A glutamate juts from a helix of Immunity protein 35, from Agrococcus, placing a negative charge between an arginine and a stretch of hydrophobic side chains. This surface is the target for a nanobody. Every structure and binding effect here is a computational prediction, not a measurement.

The target, possibly one domain of the protein: MDAEREASPGISRERALEIVRLMLDALEAQSGARYAIFDGERGIDGILDHGDVWIVVWNAADFVATGDARRMLIGAGPYLVAKDDGAVAMLPSAFPVDEGVSRWRASRGR

The starting nanobody: DVQLVESGGGLVQPGGSLRLSCAASESIFSGSTMAWYRQGPGEQRELVAVIFSDGGAAYADSVKGRFTISRDNAKNMVYLLMSNLRPEDTAVYYCNRKRKSPWGQGTQVTVSS

Folding the sequences together gives this model.
Amino acid sequence: MDAEREASPGISRERALEIVRLMLDALEAQSGARYAIFDGERGIDGILDHGDVWIVVWNAADFVATGDARRMLIGAGPYLVAKDDGAVAMLPSAFPVDEGVSRWRASRGR
Amino acid sequence: DVQLVESGGGLVQPGGSLRLSCAASESIFSGSTMAWYRQGPGEQRELVAVIFSDGGAAYADSVKGRFTISRDNAKNMVYLLMSNLRPEDTAVYYCNRKRKSPWGQGTQVTVSS
Repeated sequence: MDAEREASPGISRERALEIVRLMLDALEAQSGARYAIFDGERGIDGILDHGDVWIVVWNAADFVATGDARRMLIGAGPYLVAKDDGAVAMLPSAFPVDEGVSRWRASRGR
Repeated sequence: DVQLVESGGGLVQPGGSLRLSCAASESIFSGSTMAWYRQGPGEQRELVAVIFSDGGAAYADSVKGRFTISRDNAKNMVYLLMSNLRPEDTAVYYCNRKRKSPWGQGTQVTVSS
């Protein structure tokens, strides 16, 4: 640990990815499938800076690795990680990210 | 080999509190991010709270403000203080580290009037 605690008071990009990996590990333990966060190699970034939240985009590991649409997991909504307090939620895949974030903010006291 | 051992579960009324404990071997605990998960009846196992090696924490949105995760590195212990419990918190609670540790048997929490 090279960074001082006072120099990193919120949830960093790296920690947001770590949190979502833990959530995916739990899903994998139940389903037996493998999941992955996008790594940018196919033009899809796995984590987006959305102001006060991180947005983490994931899918079936085979789809992430190959881009083969036949392997895509339907209904895999992105995860939201709040930068200030680390609150974590999966956003509904039925909404664009901007709308999903807005709904989440309204539910948490605006 | 040493395992994760969860304890502290029980039957509690809505609005009540419990503190769960997780004893881990040094080989599992040292330098590791630790987490609490839960699995309700017929549900998928879900992440509840995370504690990083430096004591930083993150929470599932559904429990934030009610649950507190903490760690005692000298004792290789992780805790989950649960307050204002609701029936939907009923589950078996498990602790584990990031990636590929064997699961313990868990500890049952039942919130019922």

Numbering is sequential along each chain, not by an antibody scheme. The glutamate is the target's E18, flanked by R15, I19 and L22. Mutations are always in the binder, each made on the best design so far, the baseline.

## Design 1: K98S

What does K98S, in CDR3, do to affinity?

Result: Predicted affinity increases. The lysine lies against the target's E18 and L22 without forming a salt bridge, whereas serine hydrogen-bonds to E18. A short polar group may fit this spot better. The binder's R99 also moves away from the like-charged target residue R21. K98S joins the baseline.

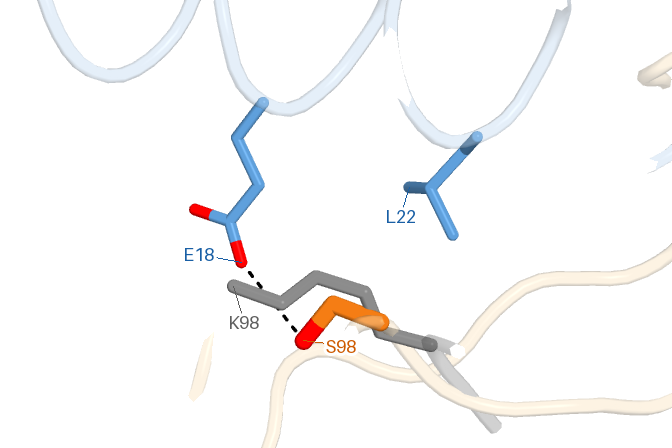
K98S beside target E18 and L22, with the old side chain gray, the new one orange and the target's residues blue. These views use one predicted model apiece and draw its polar contacts as dashes; the text counts only contacts that most of the models share.

## Design 2: F52H

Can you tell whether F52H, in CDR2, improves affinity?

Result: Predicted affinity drops sharply. Phenylalanine rests on the target's R15 and I19, but with histidine no reliable pose emerges. Its smaller, more polar ring probably covers this patch poorly.

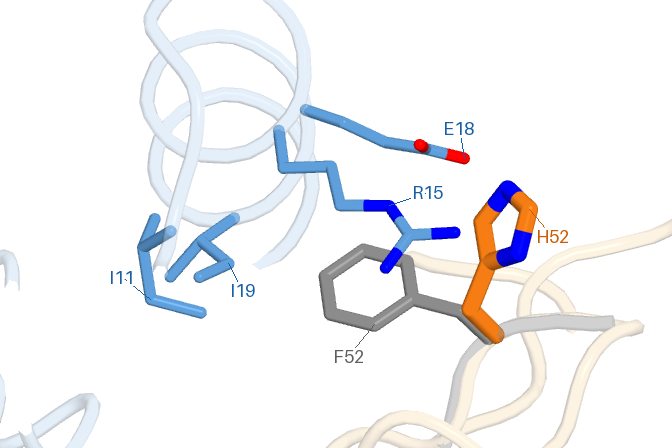
F52H laid onto the baseline's pose, near target R15, E18 and I19.

## Design 3: F52V

Does the nanobody bind better with F52V?

Result: No, it is predicted to bind far worse. The complex cannot be modelled with confidence. Valine is hydrophobic, but likely too short to span the target's R15 and I19.

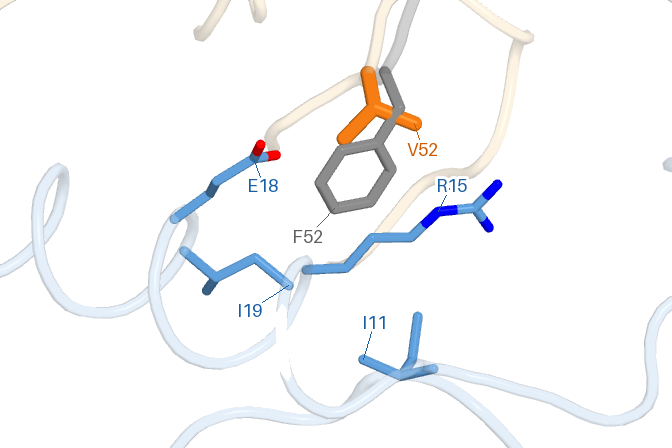
F52V near target R15, E18 and I19.

## Design 4: F52L

Could F52L give the binder a tighter hold?

Result: No, the computed hold is much looser. Again the pose is uncertain. Leucine reaches further than valine but has no flat face, suggesting that this patch needs a broad ring.

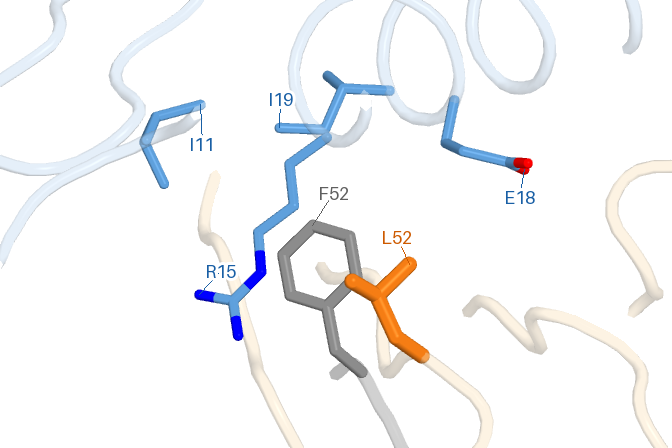
F52L near target R15, E18 and I19.

## Design 5: S98R

How does S98R, in CDR3, affect affinity?

Result: Predicted affinity decreases. Arginine lies against the target's E18 and L22, as lysine did, and gives up serine's hydrogen bond without gaining a salt bridge. The binder's K64 also loses its salt bridge to target D85. Long, positive side chains seem less suited to position 98, so serine stays.

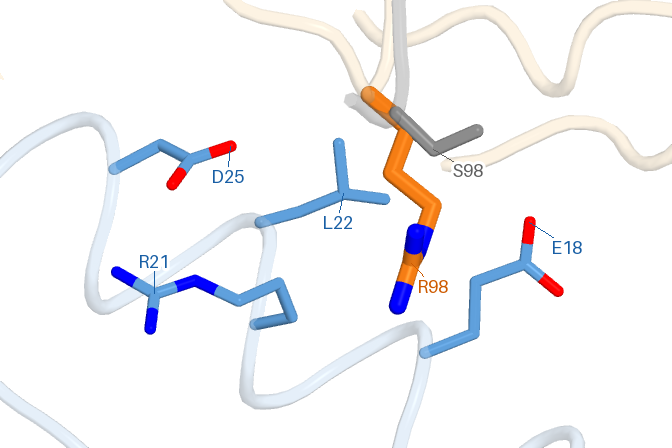
S98R among target E18, R21, L22 and D25.

## Design 6: D54T

Would D54T, in CDR2, improve affinity?

Result: No, modelled affinity falls steeply. Aspartate forms a salt bridge with the target's R15, which neutral threonine cannot replace. The variant has no dependable pose, so that charge pair may anchor the loop.

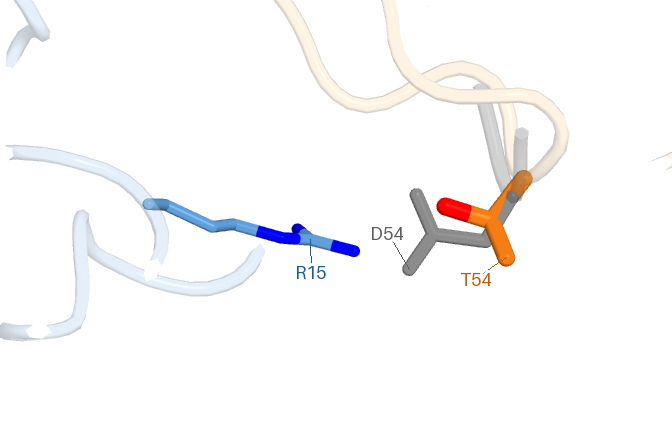
D54T laid onto the baseline's pose, beside target R15.

## Design 7: F52W

Is binding better with F52W?

Result: Yes, it is predicted to be better. Tryptophan keeps phenylalanine's contacts with the target's R15 and I19, extends to I11 and hydrogen-bonds to E18. A broad ring with an NH donor plausibly suits a hydrophobic patch bordered by an acid. F52W is carried forward.

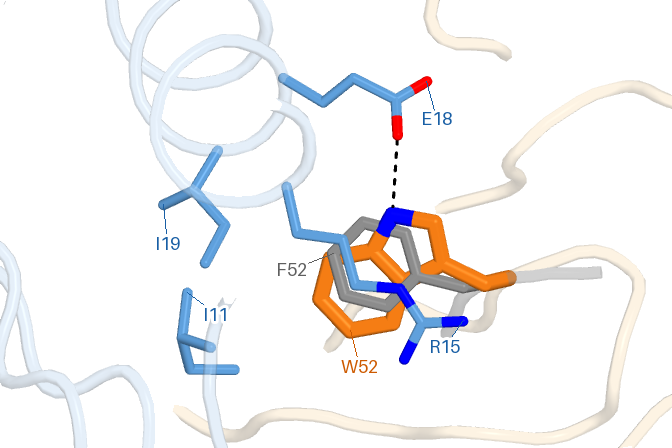
F52W among target I11, R15, E18 and I19.

## Design 8: T33D and W52F

Could T33D in CDR1, together with W52F, tighten the hold?

Result: No, the expected hold is far looser. Both original side chains hydrogen-bond to the target's E18, and the double mutant finds no convincing pose. Earlier baselines tolerate F52, so suspicion falls on D33, which would put an acid beside an acid. T33D is not tested alone, however.

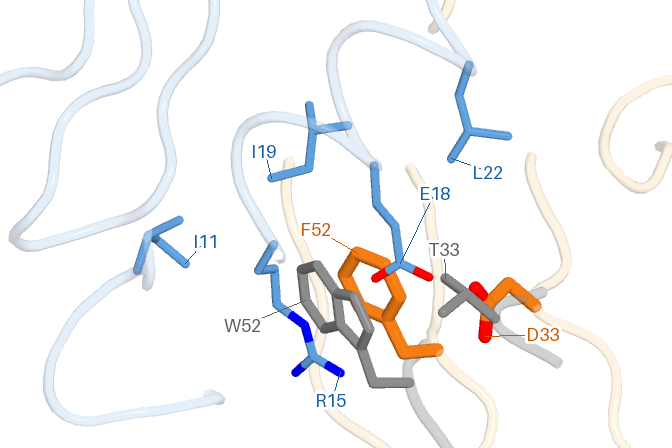
T33D and W52F near target R15, E18, I19 and L22.

## Design 9: G56Q and K100H

What is the effect of G56Q in CDR2 plus K100H in CDR3?

Result: Computed affinity increases. Glycine only grazes the target's R15, while glutamine hydrogen-bonds to it and to the backbone of target G10. Histidine gives up lysine's contact with target D25 and salt bridge to E28, and makes no lasting contact itself. This design cannot divide the credit, and both mutations enter the baseline.

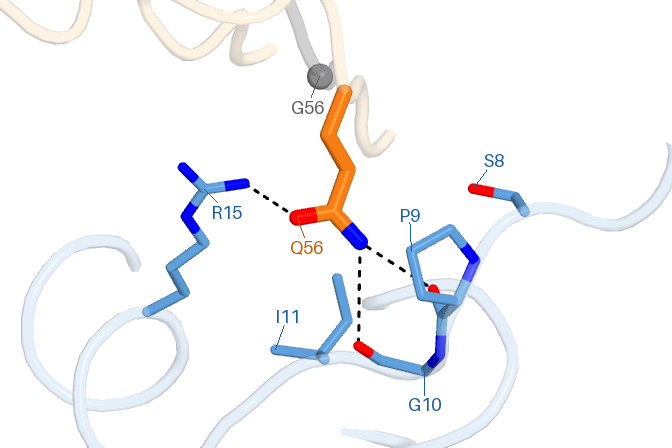
G56Q near target G10, I11 and R15.

## Design 10: H100K

Does restoring lysine with H100K improve affinity?

Result: No, predicted affinity drops. Neither residue keeps steady contact with the target here, so lysine does not recover its salt bridge. The binder's A35 also loses touch with target L22. Histidine evidently contributes and is kept, though the contacts do not explain why.

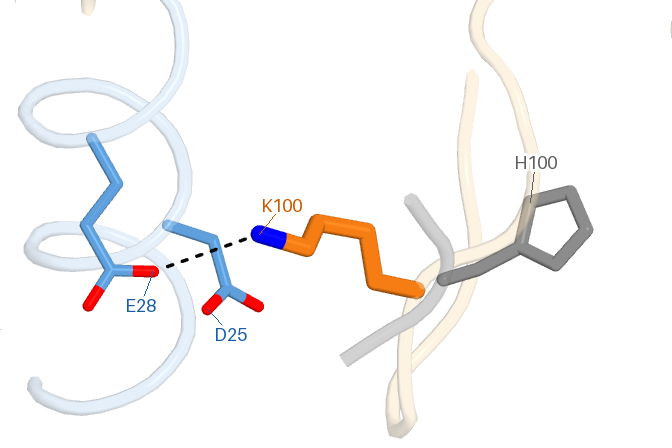
H100K near target D25 and E28.

## Design 11: W52E

Does the nanobody bind better with W52E?

Result: No, modelled binding is far worse. No trustworthy pose remains. Glutamate might in principle pair with the target's R15, but it removes the ring covering I11 and I19 and probably repels E18.

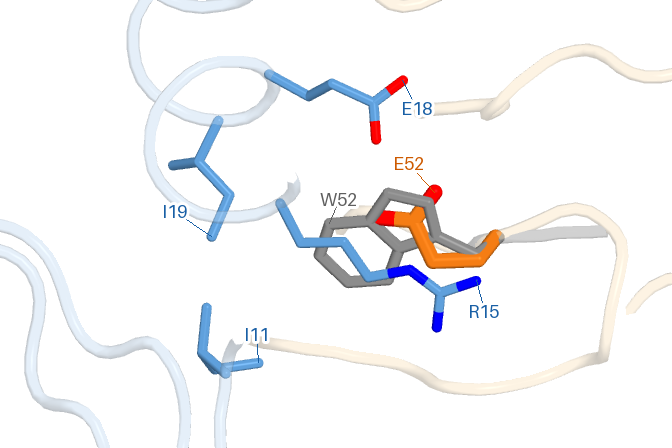
W52E laid onto the baseline's pose, near target I11, R15, E18 and I19.

## Design 12: R99P

Could R99P, in CDR3, give a tighter hold?

Result: No, the predicted hold stays similar. Arginine sits against the target's like-charged R21 and makes a backbone hydrogen bond to D25. Proline loses both interactions and nestles against D25 and A26, while the binder's A35 and Y37 let go of target L22. Gains and losses may cancel, and the baseline keeps R99.

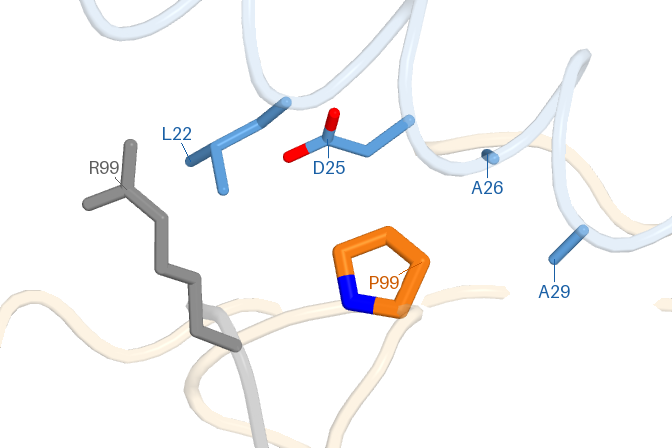
R99P near target L22, D25, A26 and A29, with the old binder laid onto the new pose.

## Design 13: W52L

How does W52L change affinity?

Result: Computed affinity decreases greatly. As before, leucine yields no clear pose. It offers neither tryptophan's broad face for the target's R15 and I19 nor a donor for E18, and the mutations adopted since design 4 do not compensate.

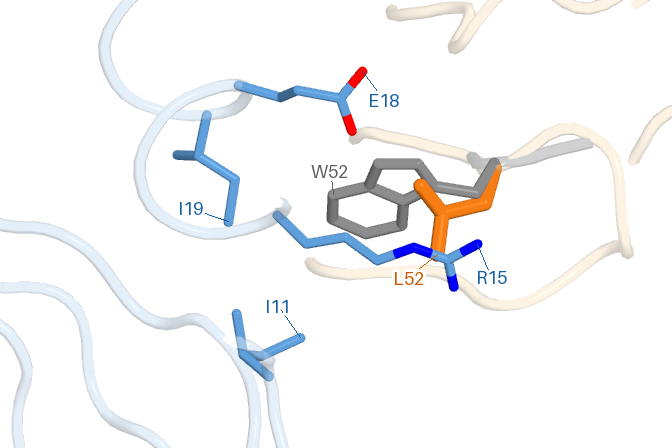
W52L laid onto the baseline's pose, near target I11, R15, E18 and I19.

## Design 14: A58W

Will A58W, in CDR2, improve affinity?

Result: Yes, predicted affinity improves. Alanine touches only the target's G86. Tryptophan spreads across I19, M23, G86 and V88 and hydrogen-bonds to the G86 backbone, apparently filling a hydrophobic space between helix and strand. The binder's W52 loses contact with target I11, and Q56 its bond to G10, but A58W still joins the baseline.

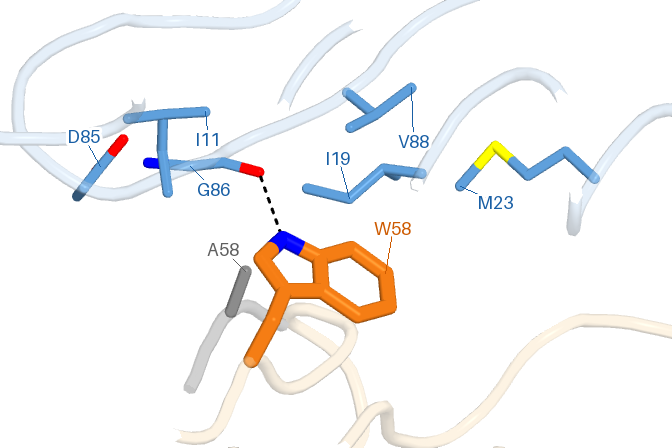
A58W among target I19, M23, G86 and V88.

## Design 15: W52F

Does this baseline bind better with W52F alone?

Result: No, predicted binding is about the same. Phenylalanine loses the hydrogen bond to the target's E18 but still covers R15, E18 and I19. With W58 present, a large hydrophobic ring seems to be enough. The baseline retains W52.

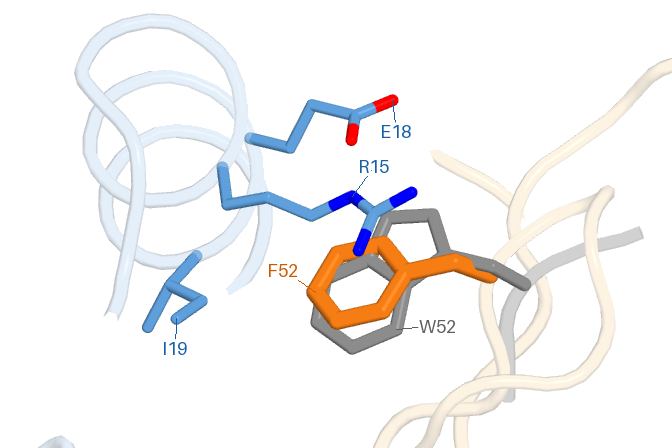
W52F against target R15, E18 and I19.

## Design 16: W52F and W58A

Could W52F combined with W58A tighten the hold?

Result: No, the modelled hold is looser. Phenylalanine behaves as in design 15, while alanine touches the target's I19 and G86 but loses M23, V88 and the backbone hydrogen bond. Since W52F alone makes little difference, the loss points to removing W58.

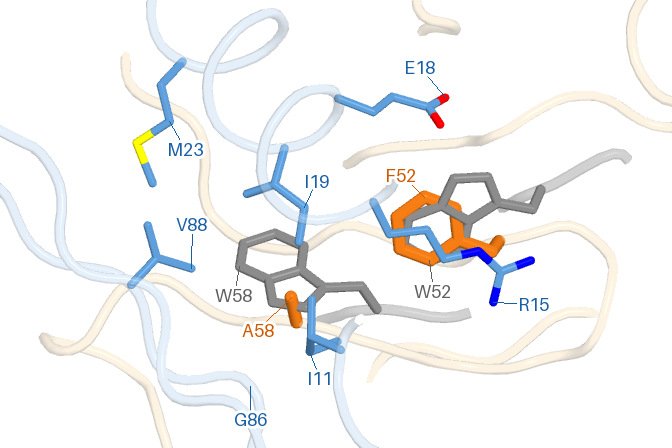
W52F and W58A near target R15, E18, I19, M23, G86 and V88.

## What this target wants

Design 14 is the best overall, combining F52W, G56Q, A58W, K98S and K100H. It has a confidently modelled interface and is predicted to bind far better than the starting nanobody.

Its sequence: DVQLVESGGGLVQPGGSLRLSCAASESIFSGSTMAWYRQGPGEQRELVAVIWSDGQAWYADSVKGRFTISRDNAKNMVYLLMSNLRPEDTAVYYCNRSRHSPWGQGTQVTVSS

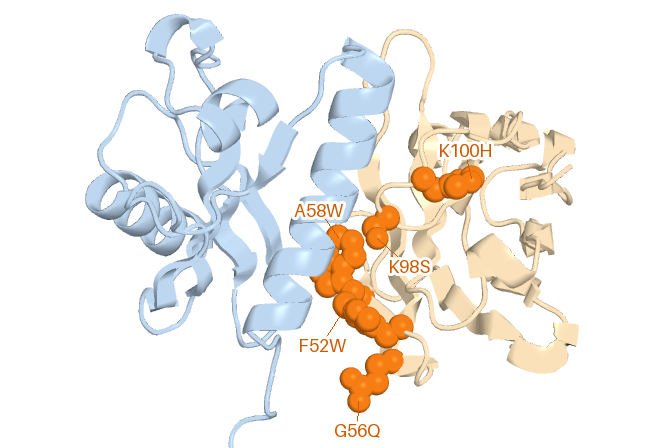
The final complex, with the target pale blue, the binder pale orange and side chains that differ from the start as orange spheres.

The predictions favor an interface built around CDR2. Binder position 52 needs tryptophan or phenylalanine over the target's R15 and I19, position 54 an aspartate to pair with R15, and position 58 a tryptophan reaching M23 and V88. Q56 adds a hydrogen bond to R15, though its separate benefit is unresolved.

In CDR3, they favor serine over lysine or arginine at 98, even though its bond to target E18 is absent from the final model. Histidine beats lysine at 100 for unclear reasons, and 99 accepts arginine or proline. The binder's A35, Y37, L47 and V50 surround target L22, but their importance is untested.

The predictions argue against histidine, valine, leucine or glutamate at 52, and against giving up the charge at 54. More tentatively, they favor keeping a neutral hydrogen-bond donor such as threonine at 33, and keeping acids away from the target's E18.